Q: What surface does this antibody Fv cover on its target, a cyanobacterial DUF6876 domain-containing protein?

A: A patch of helix, strand and loop, where exposed phenylalanines lie beside an acidic stretch. All structures and binding effects here are computed predictions, not measurements.

Q: The target sequence is: MELTQVDIDQCTRTQKTYVHRLGIAETYAHRVGITEIHYTEGVHLVATKGKAFWLLAAILSYQNSPVIKQTELKDFQLWELNVSENKTAVLTCRIDDDLPPLISQKIAITDFPLPYLRLIYFSDVLRLFSECK

The starting VH and VL, each numbered sequentially, are: VH: EVQLQESGPSLVKPSQTLSLTCSVTGDTSEIKLWSWIRKFPGNKLEYMGYIFQDNITDYHPSLKSRISITRDTSKNQHYLQLSSVTTEDTATYYCANLPRGYWGEGTLVTVSA VL: DIVLTQSPATLSVTPGDSVSLSCRASQSVEFSLHWYQQKSHESPRLLIKYATTSVSGIPSRFSGSGSGTDFTLSINSVETEDFGMYFCQQSDASPLTFGGGTKLEIK

Co-folded model of the target and the binder:
């Protein structure tokens, strides 16, 4: 079954976590720094049912960047994915919902099945926003 | 403008539980991260812990056995409880949102027989 | 715990002097080092975040530098309103910790 908004809204925070890691070549290239991201069972549902492991990889790719390491994004990240009807998307990250994004990445094409997804990265765990009421 | 205000008793006896309230006004953000910090005589600051949305908490290890931070979202309030206090817990207590730089005015709590 | 060591403990200056306050971390905190000012009977006021970023509304005479383990808060041409305590604080690792402070006082 394709991922639905109801699937996301029914997720609640659990203590079980999953790990997404850089590939072997990328790990060698980094040597030092963040090479993995931990995430909730709800995010795992999105990644599997929504075919969105690329989204985890994109989020992980920013974690060693100056924009994260040298700002409030180091402590708290609000990630949003907005998908247009023409299957382009924009991935953004901001410090808070009332502030402009510090990261904005255009995505030329995606099969992500929903128009919008919001995630929180906090305390070294990536969560669905719906899990953090 | 976000404002934080601590309230509670200014005098607590040894072995009792210190209980403080932080009241928040003017905060329109969906993201809530509230910390407690105390300042001892002699100007030493100590982070005590935080509470985040969905009651995710973190506590200083030295306080973990006797600290509790909770919240009431309907009242925009956060609470500190510190059990089994001694005179060494005499301090000015602050609530804060550290990443945003918001601090309460602080409240002095004296622990004395 | 990450220990932050501030020096000097006390710094006596005349208004108009330029000064530097030191904070050293017991292990690298990368850029996650913040500076606060606390005047008598006031709450702490965030001056510099993430080692070098000025907080909105803070006078430009305050600046921060450093990364890793060695950090400096600089005050160019101290004004009478600047006297008080200055603390560094790290947010790289739990528990969050503060330095012991530097007292900036009038000579």
């Amino acid at each position: 079954m394709e991922l639905t908004q109801v699937d996301i809204d029914q997720c609640t925070r659990t203590q079980k976590t999953y790990v997404h890691r850089l590939g072997i070549a990328e790990t060698y290239a980094h040597r030092v720094g963040i090479t993995e991201i931990h995430y909730t069972e709800g995010v795992h549902l999105v990644a599997t049912k929504g075919k969105a492991f690329w989204l985890l990889a994109a989020i992980l790719s920013y974690q060693n960047s100056p924009v994260i390491k040298q700002t409030e994004l180091k402590d708290f990240q609000l990630w949003e994915l907005n998908v247009s009807e023409n299957k382009t998307a924009v991935l953004t990250c901001r410090i808070d919902d009332d502030l402009p994004p510090l990261i904005s990445q255009k995505i030329a094409i995606t099969d992500f099945p929903l128009p919008y997804l919001r995630l929180i990265y906090f305390s070294d765990v990536l969560r669905l926003f719906s899990e953090c009421k | 403008e976000v404002q934080l205000q601590e309230s509670g008793p200014s005098l607590v006896k040894p072995s009792q539980t210190l209980s403080l309230t932080c009241s928040v006004t003017g905060d329109t953000s969906e993201i809530k991260l509230w910390s407690w910090i105390r300042k001892f005589p002699g100007n030493k600051l100590e982070y005590m812990g935080y509470i985040f949305q969905d009651n995710i908490t973190d506590y200083h290890p030295s306080l973990k056995s006797r600290i509790s931070i909770t919240r009431d979202t309907s009242k925009n309030q956060h609470y500190l409880q510190l059990s089994s206090v001694t005179t060494e817990d005499t301090a000015t207590y602050y609530c804060a949102n550290l990443p945003r730089g918001y601090w309460g005015e602080g409240t002095l709590v004296t622990v004395s027989a | 715990d990450i220990v932050l060591t501030q020096s000097p403990a006390t710094l006596s200056v005349t208004p108009g002097d330029s000064v530097s306050l030191s904070c050293r971390a017991s292990q690298s905190v990368e850029f996650s080092l913040h500076w606060y000012q606390q005047k008598s009977h006031e709450s702490p006021r965030l001056l510099i975040k993430y080692a070098t970023t000025s907080v909105s509304g803070i006078p430009s005479r305050f600046s921060g530098s450093g990364s890793g383990t060695d950090f400096t808060l600089s005050i160019n041409s101290v004004e009478t309103e600047d006297f008080g305590m200055y603390f560094c604080q790290q947010s790289d690792a739990s528990p969050l910790t503060f330095g012991g402070g530097t007292k900036l006082e009038i000579k």

One variant combines VH p.Phe52Ile and VL p.Ser91His. Phe52 rests against target Phe76, Ile120 and Phe122, while Ser91 grazes target Asp75. Is affinity predicted to rise or fall?

A: It falls, so the parent sequence stays. His91 hydrogen-bonds to Asp75, but Ile52 misses Ile120, and VH Asp54 loses its salt bridge to target Arg13. The smaller side chain may cover the hydrophobic patch less well, though either mutation could be responsible.

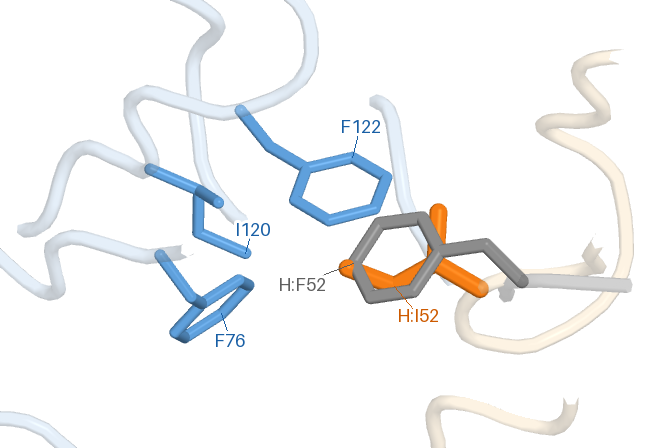
VH p.Phe52Ile (old side chain gray, new orange) with target Phe76, Ile120 and Phe122 (blue). Only one of the repeated predictions is pictured each time, with dashes for its possible hydrogen bonds; the discussion ignores those that don't recur across predictions.

Q: VH Arg100 forms salt bridges with target Asp96 and Asp98. VL Tyr50 lies against target Gln70, Thr71 and Glu72 and hydrogen-bonds to Asp75. Which way does predicted binding move with VH p.Arg100Tyr plus VL p.Tyr50Gln?

A: Sharply downward. No reliable pose emerges, so new contacts are unknown. Removing a positive charge and a broad ring together probably weakens two anchors.

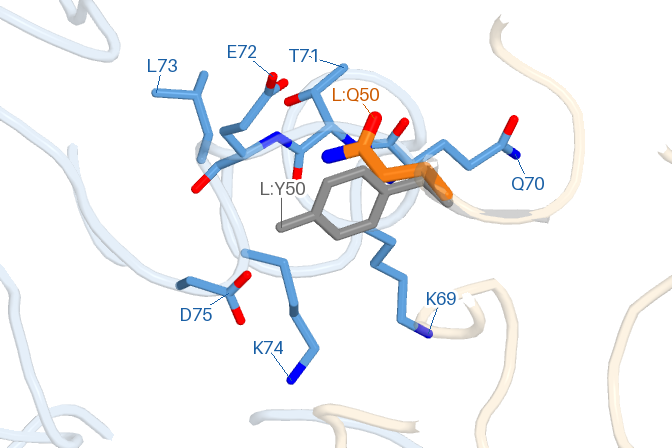
VL p.Tyr50Gln, overlaid on the earlier pose, beside target Lys69 through Asp75.

Q: Suppose VH p.Arg100Tyr is paired instead with VL p.Ser32Asp, where the serine only brushes target Lys74. Does modelled affinity drop?

A: Yes, steeply, again without a trustworthy pose. The shared loss of Arg100 is the natural suspect, but neither variant isolates it.

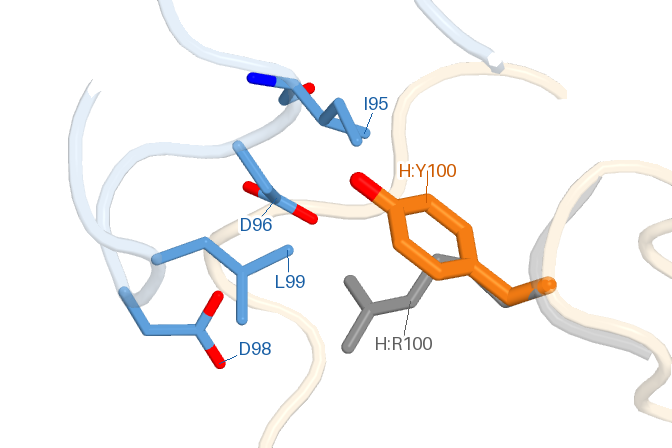
VH p.Arg100Tyr, overlaid on the earlier pose, with target Ile95, Asp96, Asp98 and Leu99.

Q: VH Pro99 hardly reaches target Glu72, and VL Ser91 hardly reaches Asp75. Would VH p.Pro99Arg with VL p.Ser91Thr make predicted binding worse or better?

A: Better, and both mutations enter the parent sequence. Arg99 lies against target Phe76, hydrogen-bonds to the Ile95 backbone and forms a salt bridge with Asp96. Thr91 hydrogen-bonds to Asp75, and VH Arg100 adds a bridge to target Asp97. More positive charge plausibly suits this acidic loop, though the two mutations share the credit.

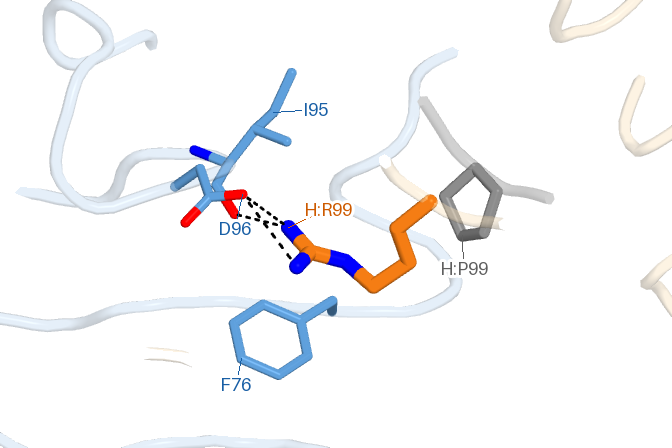
VH p.Pro99Arg with target Phe76, Ile95 and Asp96.

Q: VH Leu33 touches target Phe122, and VL Glu30 now only skims target Lys69 and Lys74. Is VH p.Leu33Ile with VL p.Glu30Asp expected to gain or lose affinity?

A: Neither, so the parent sequence stands. Ile33 adds target Phe76 and Asp30 pairs with Lys74, but VH Ser29 loses a hydrogen bond to target Asp97 and some VL packing disappears. These changes may cancel.

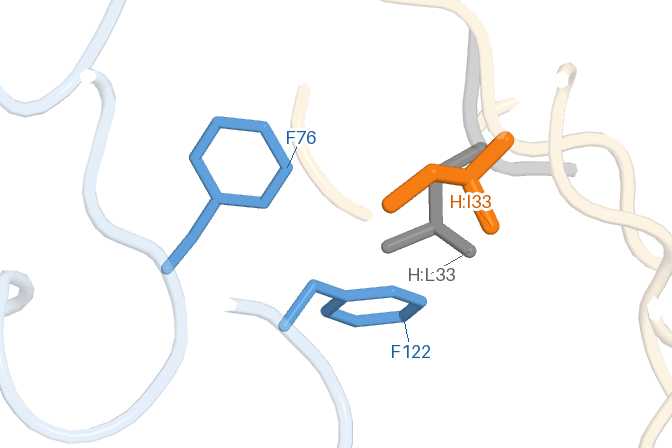
VH p.Leu33Ile with target Phe76 and Phe122.

Q: VH Tyr50 contacts target Phe122 and hydrogen-bonds to Ser123, while VH Phe52 covers target Phe76, Ile120, Phe122 and Arg127. Where does computed binding go with VH p.Tyr50Ala and p.Phe52Leu?

A: Downward. Ala50 makes no lasting contact, and Leu52 keeps the hydrophobic partners but not Arg127. Nearby, VH Gln53 and Asp54 lose polar contacts. The patch seems to prefer large rings, although their separate contributions are unresolved.

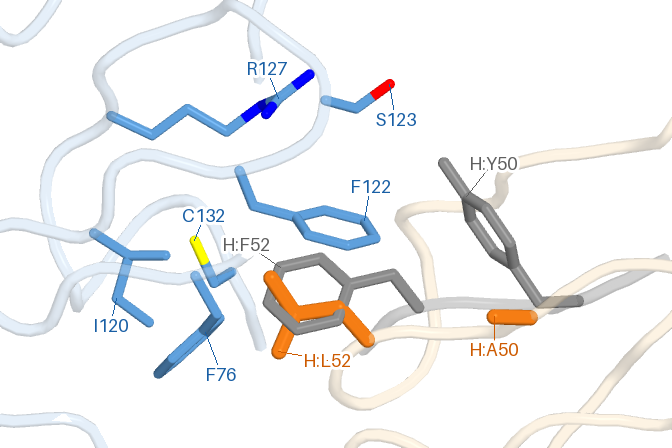
VH p.Phe52Leu and p.Tyr50Ala with target Phe76, Ile120, Phe122, Ser123, Arg127 and Cys132.

Q: VH Arg100 currently bridges target Asp96, Asp97 and Asp98. Does VH p.Arg100Val alone cost predicted affinity?

A: Yes. Val100 has no stable target contact. A short, neutral side chain cannot pair with these aspartates, which likely explains the loss and fits both tyrosine variants.

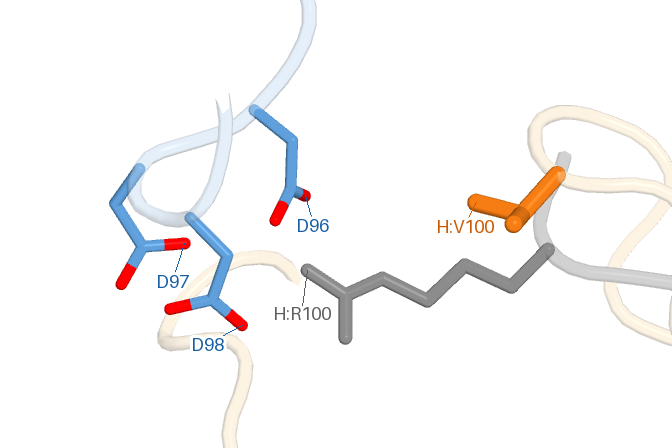
VH p.Arg100Val with target Asp96, Asp97 and Asp98.

Q: VH Asp54 bridges target Arg13 and Arg127 and touches Cys132. VH Arg99 engages target Phe76, Ile95 and Asp96. Would VH p.Asp54Glu with p.Arg99Phe help or hurt modelled binding?

A: Neither, and the parent sequence is unchanged. Glu54 lies against target Lys133 instead. Phe99 packs against target Asp75 and Phe76 but gives up arginine's polar bonds. A flat result could hide opposing effects.

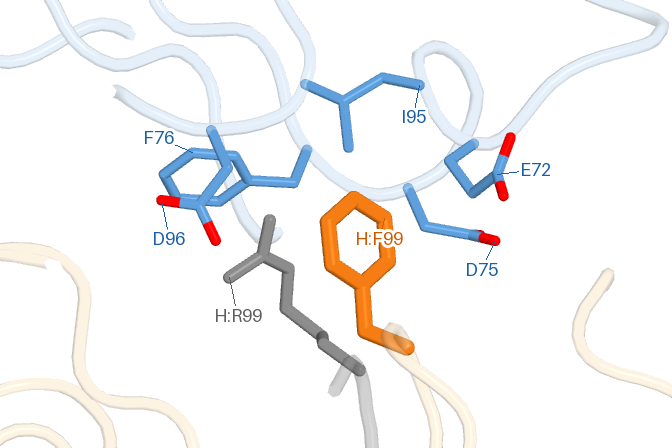
VH p.Arg99Phe with target Glu72, Asp75, Phe76, Ile95 and Asp96.

Q: Take VH p.Asp54Glu alone, replacing that same partner of Arg13, Arg127 and Cys132. Is a gain or a loss of affinity predicted?

A: A gain, and Glu54 joins the parent sequence. It trades the arginine bridges for packing against Lys133. VH Ile31 and Arg100 gain packing on the acidic loop, though Arg100 loses its Asp97 bridge. The contacts do not clearly explain the improvement. Since the preceding variant differs only by Phe99, arginine appears preferable there.

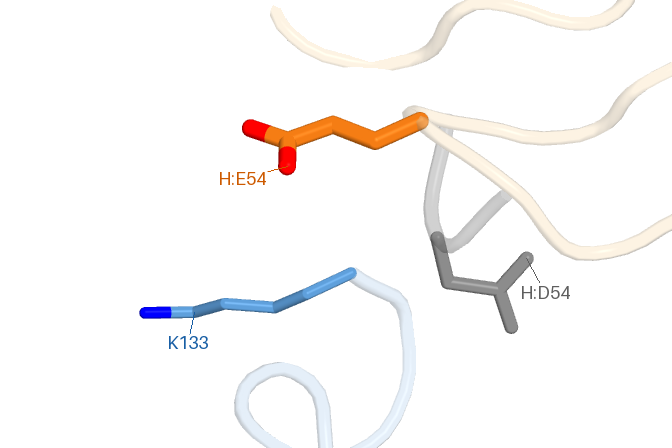
VH p.Asp54Glu, with the old binder overlaid on the new pose, beside target Lys133.

Q: VL Phe31 sits against target Gln70. Which way does VL p.Phe31Tyr shift predicted binding?

A: It stays flat, so Phe31 remains. Tyrosine makes the same contact, and its hydroxyl apparently finds no partner.

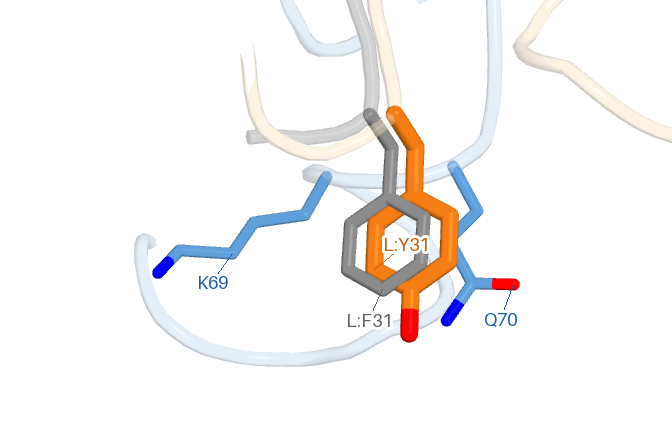
VL p.Phe31Tyr with target Lys69 and Gln70.

Q: Does combining VH p.Leu33Ile and VL p.Phe31Tyr, at positions touching target Phe122 and Gln70 respectively, lower computed affinity?

A: No, it is preserved, but neither mutation is adopted. Tyr31 keeps Gln70 and Ile33 again adds target Phe76. Leucine and isoleucine seem about equally suitable here.

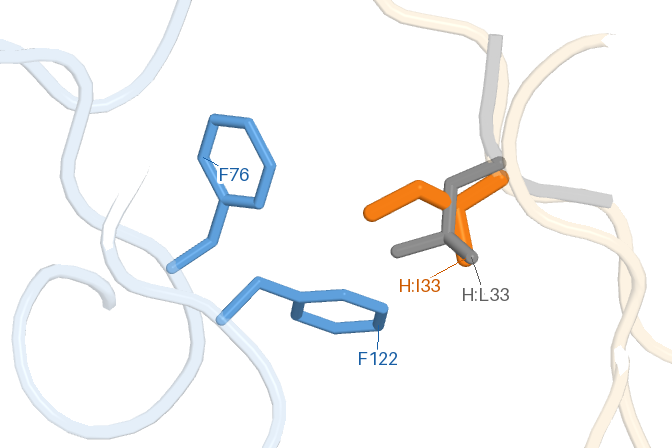
VH p.Leu33Ile beside target Phe76 and Phe122.

Q: VH Asn55 makes only glancing contact with target Lys133. Would VH p.Asn55Thr be expected to bind better or worse?

A: About the same, so Asn55 stays. Thr55 hydrogen-bonds to the Lys133 backbone through both its own backbone and its side chain. Bonds at the target's chain end may merely replace bonds to water.

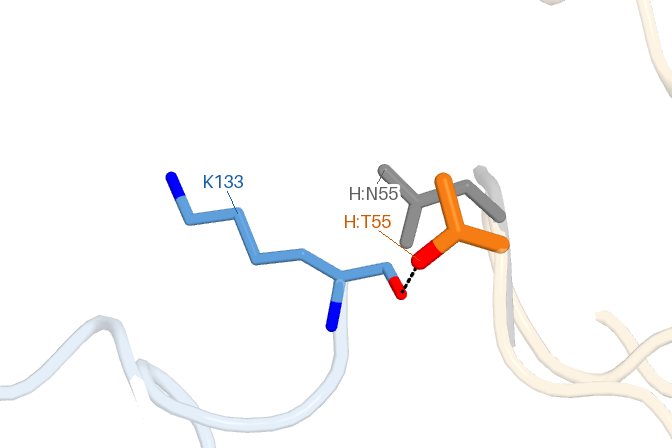
VH p.Asn55Thr with target Lys133.

Q: Now pair VH p.Asn55Thr, again beside Lys133, with VL p.Thr52Ser, where the threonine has no regular target contact. Does predicted affinity rise or fall?

A: It holds level, and neither is kept. Thr55 repeats its hydrogen bonds, and Ser52 stays out of contact. A salt bridge between VL Asp92 and target Lys74 disappears without evident cost.

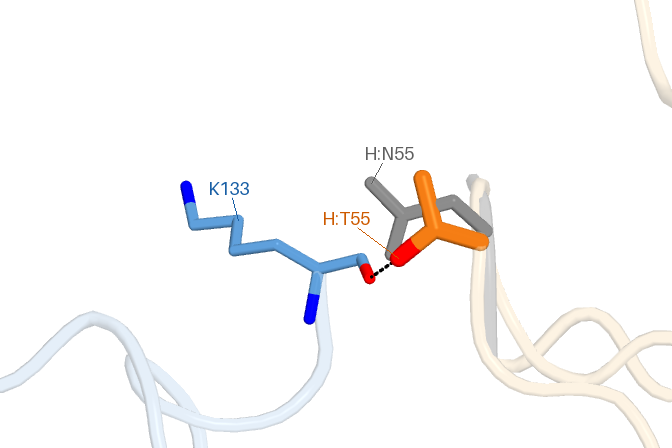
VH p.Asn55Thr beside target Lys133.

Q: VL Lys49, a framework residue, packs against target Glu72 and forms a salt bridge with it. Where does modelled binding go with VL p.Lys49Leu?

A: Downward. Leu49 scarcely reaches Glu72, and the VL Asp92 bridge to target Lys74 also goes. That bridge seemed dispensable in the preceding variant, so losing lysine's charge and reach is the likelier cause.

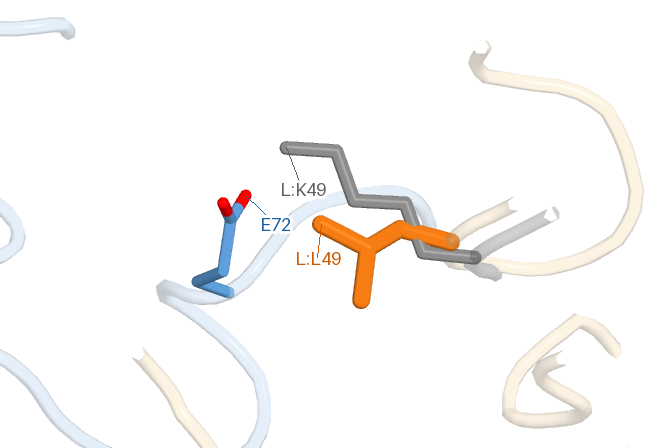
VL p.Lys49Leu with target Glu72.

Q: VH Ser29 hydrogen-bonds to target Asp96 and Asp97, and VH Leu33 meets target Phe122. Do VH p.Ser29Lys and p.Leu33Phe together reduce predicted affinity?

A: Yes, greatly. Lys29 finds no lasting partner despite the nearby acids. Phe33 touches target Phe76 and Phe122, as isoleucine does, while VH Arg99 loses its Asp96 bridge. Either larger side chain may disturb the fit, and the two cannot be separated.

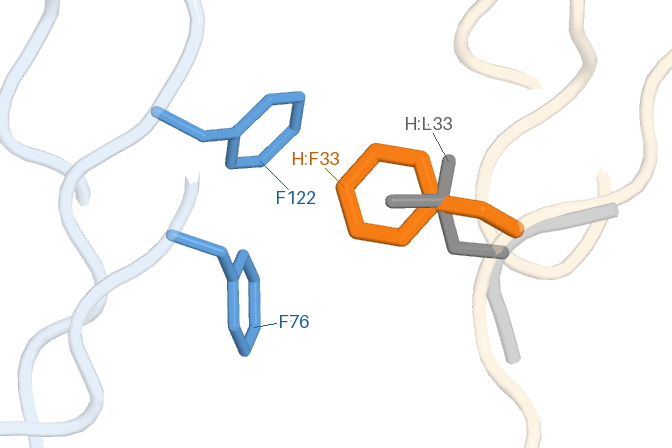
VH p.Leu33Phe with target Phe76 and Phe122.

Q: Which design comes out best overall?

A: The one carrying VH p.Pro99Arg, VH p.Asp54Glu and VL p.Ser91Thr. It has a confidently modelled interface and is predicted to bind far better than the starting design.

Its sequences are: VH: EVQLQESGPSLVKPSQTLSLTCSVTGDTSEIKLWSWIRKFPGNKLEYMGYIFQENITDYHPSLKSRISITRDTSKNQHYLQLSSVTTEDTATYYCANLRRGYWGEGTLVTVSA VL: DIVLTQSPATLSVTPGDSVSLSCRASQSVEFSLHWYQQKSHESPRLLIKYATTSVSGIPSRFSGSGSGTDFTLSINSVETEDFGMYFCQQTDASPLTFGGGTKLEIK

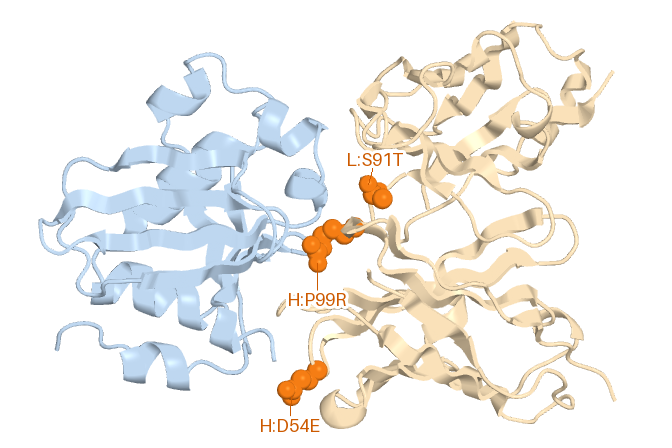
The final complex, with the target pale blue, the binder pale orange and side chains that differ from the start as orange spheres.

Q: What does this target want from a binder?

A: The predictions favor arginines at VH 99 and 100 facing the target's Asp96 to Asp98 loop, and lysine at VL 49 facing Glu72. They prefer glutamate to aspartate at VH 54, beside target Lys133.

With less certainty, because these positions change only in pairs, they favor aromatic rings at VH 50 and 52 over the target's Phe76, Ile120 and Phe122 patch. The same caution applies to serine at VH 29, leucine or isoleucine at VH 33, and VL Tyr50 and Thr91 as hydrogen-bond donors to target Asp75.

VL 31 accepts phenylalanine or tyrosine, and extra hydrogen bonds from VH 55 bring no predicted gain. The predictions argue against neutralizing the positive anchors, shrinking the aromatic pair, or enlarging VH 29 and 33 together.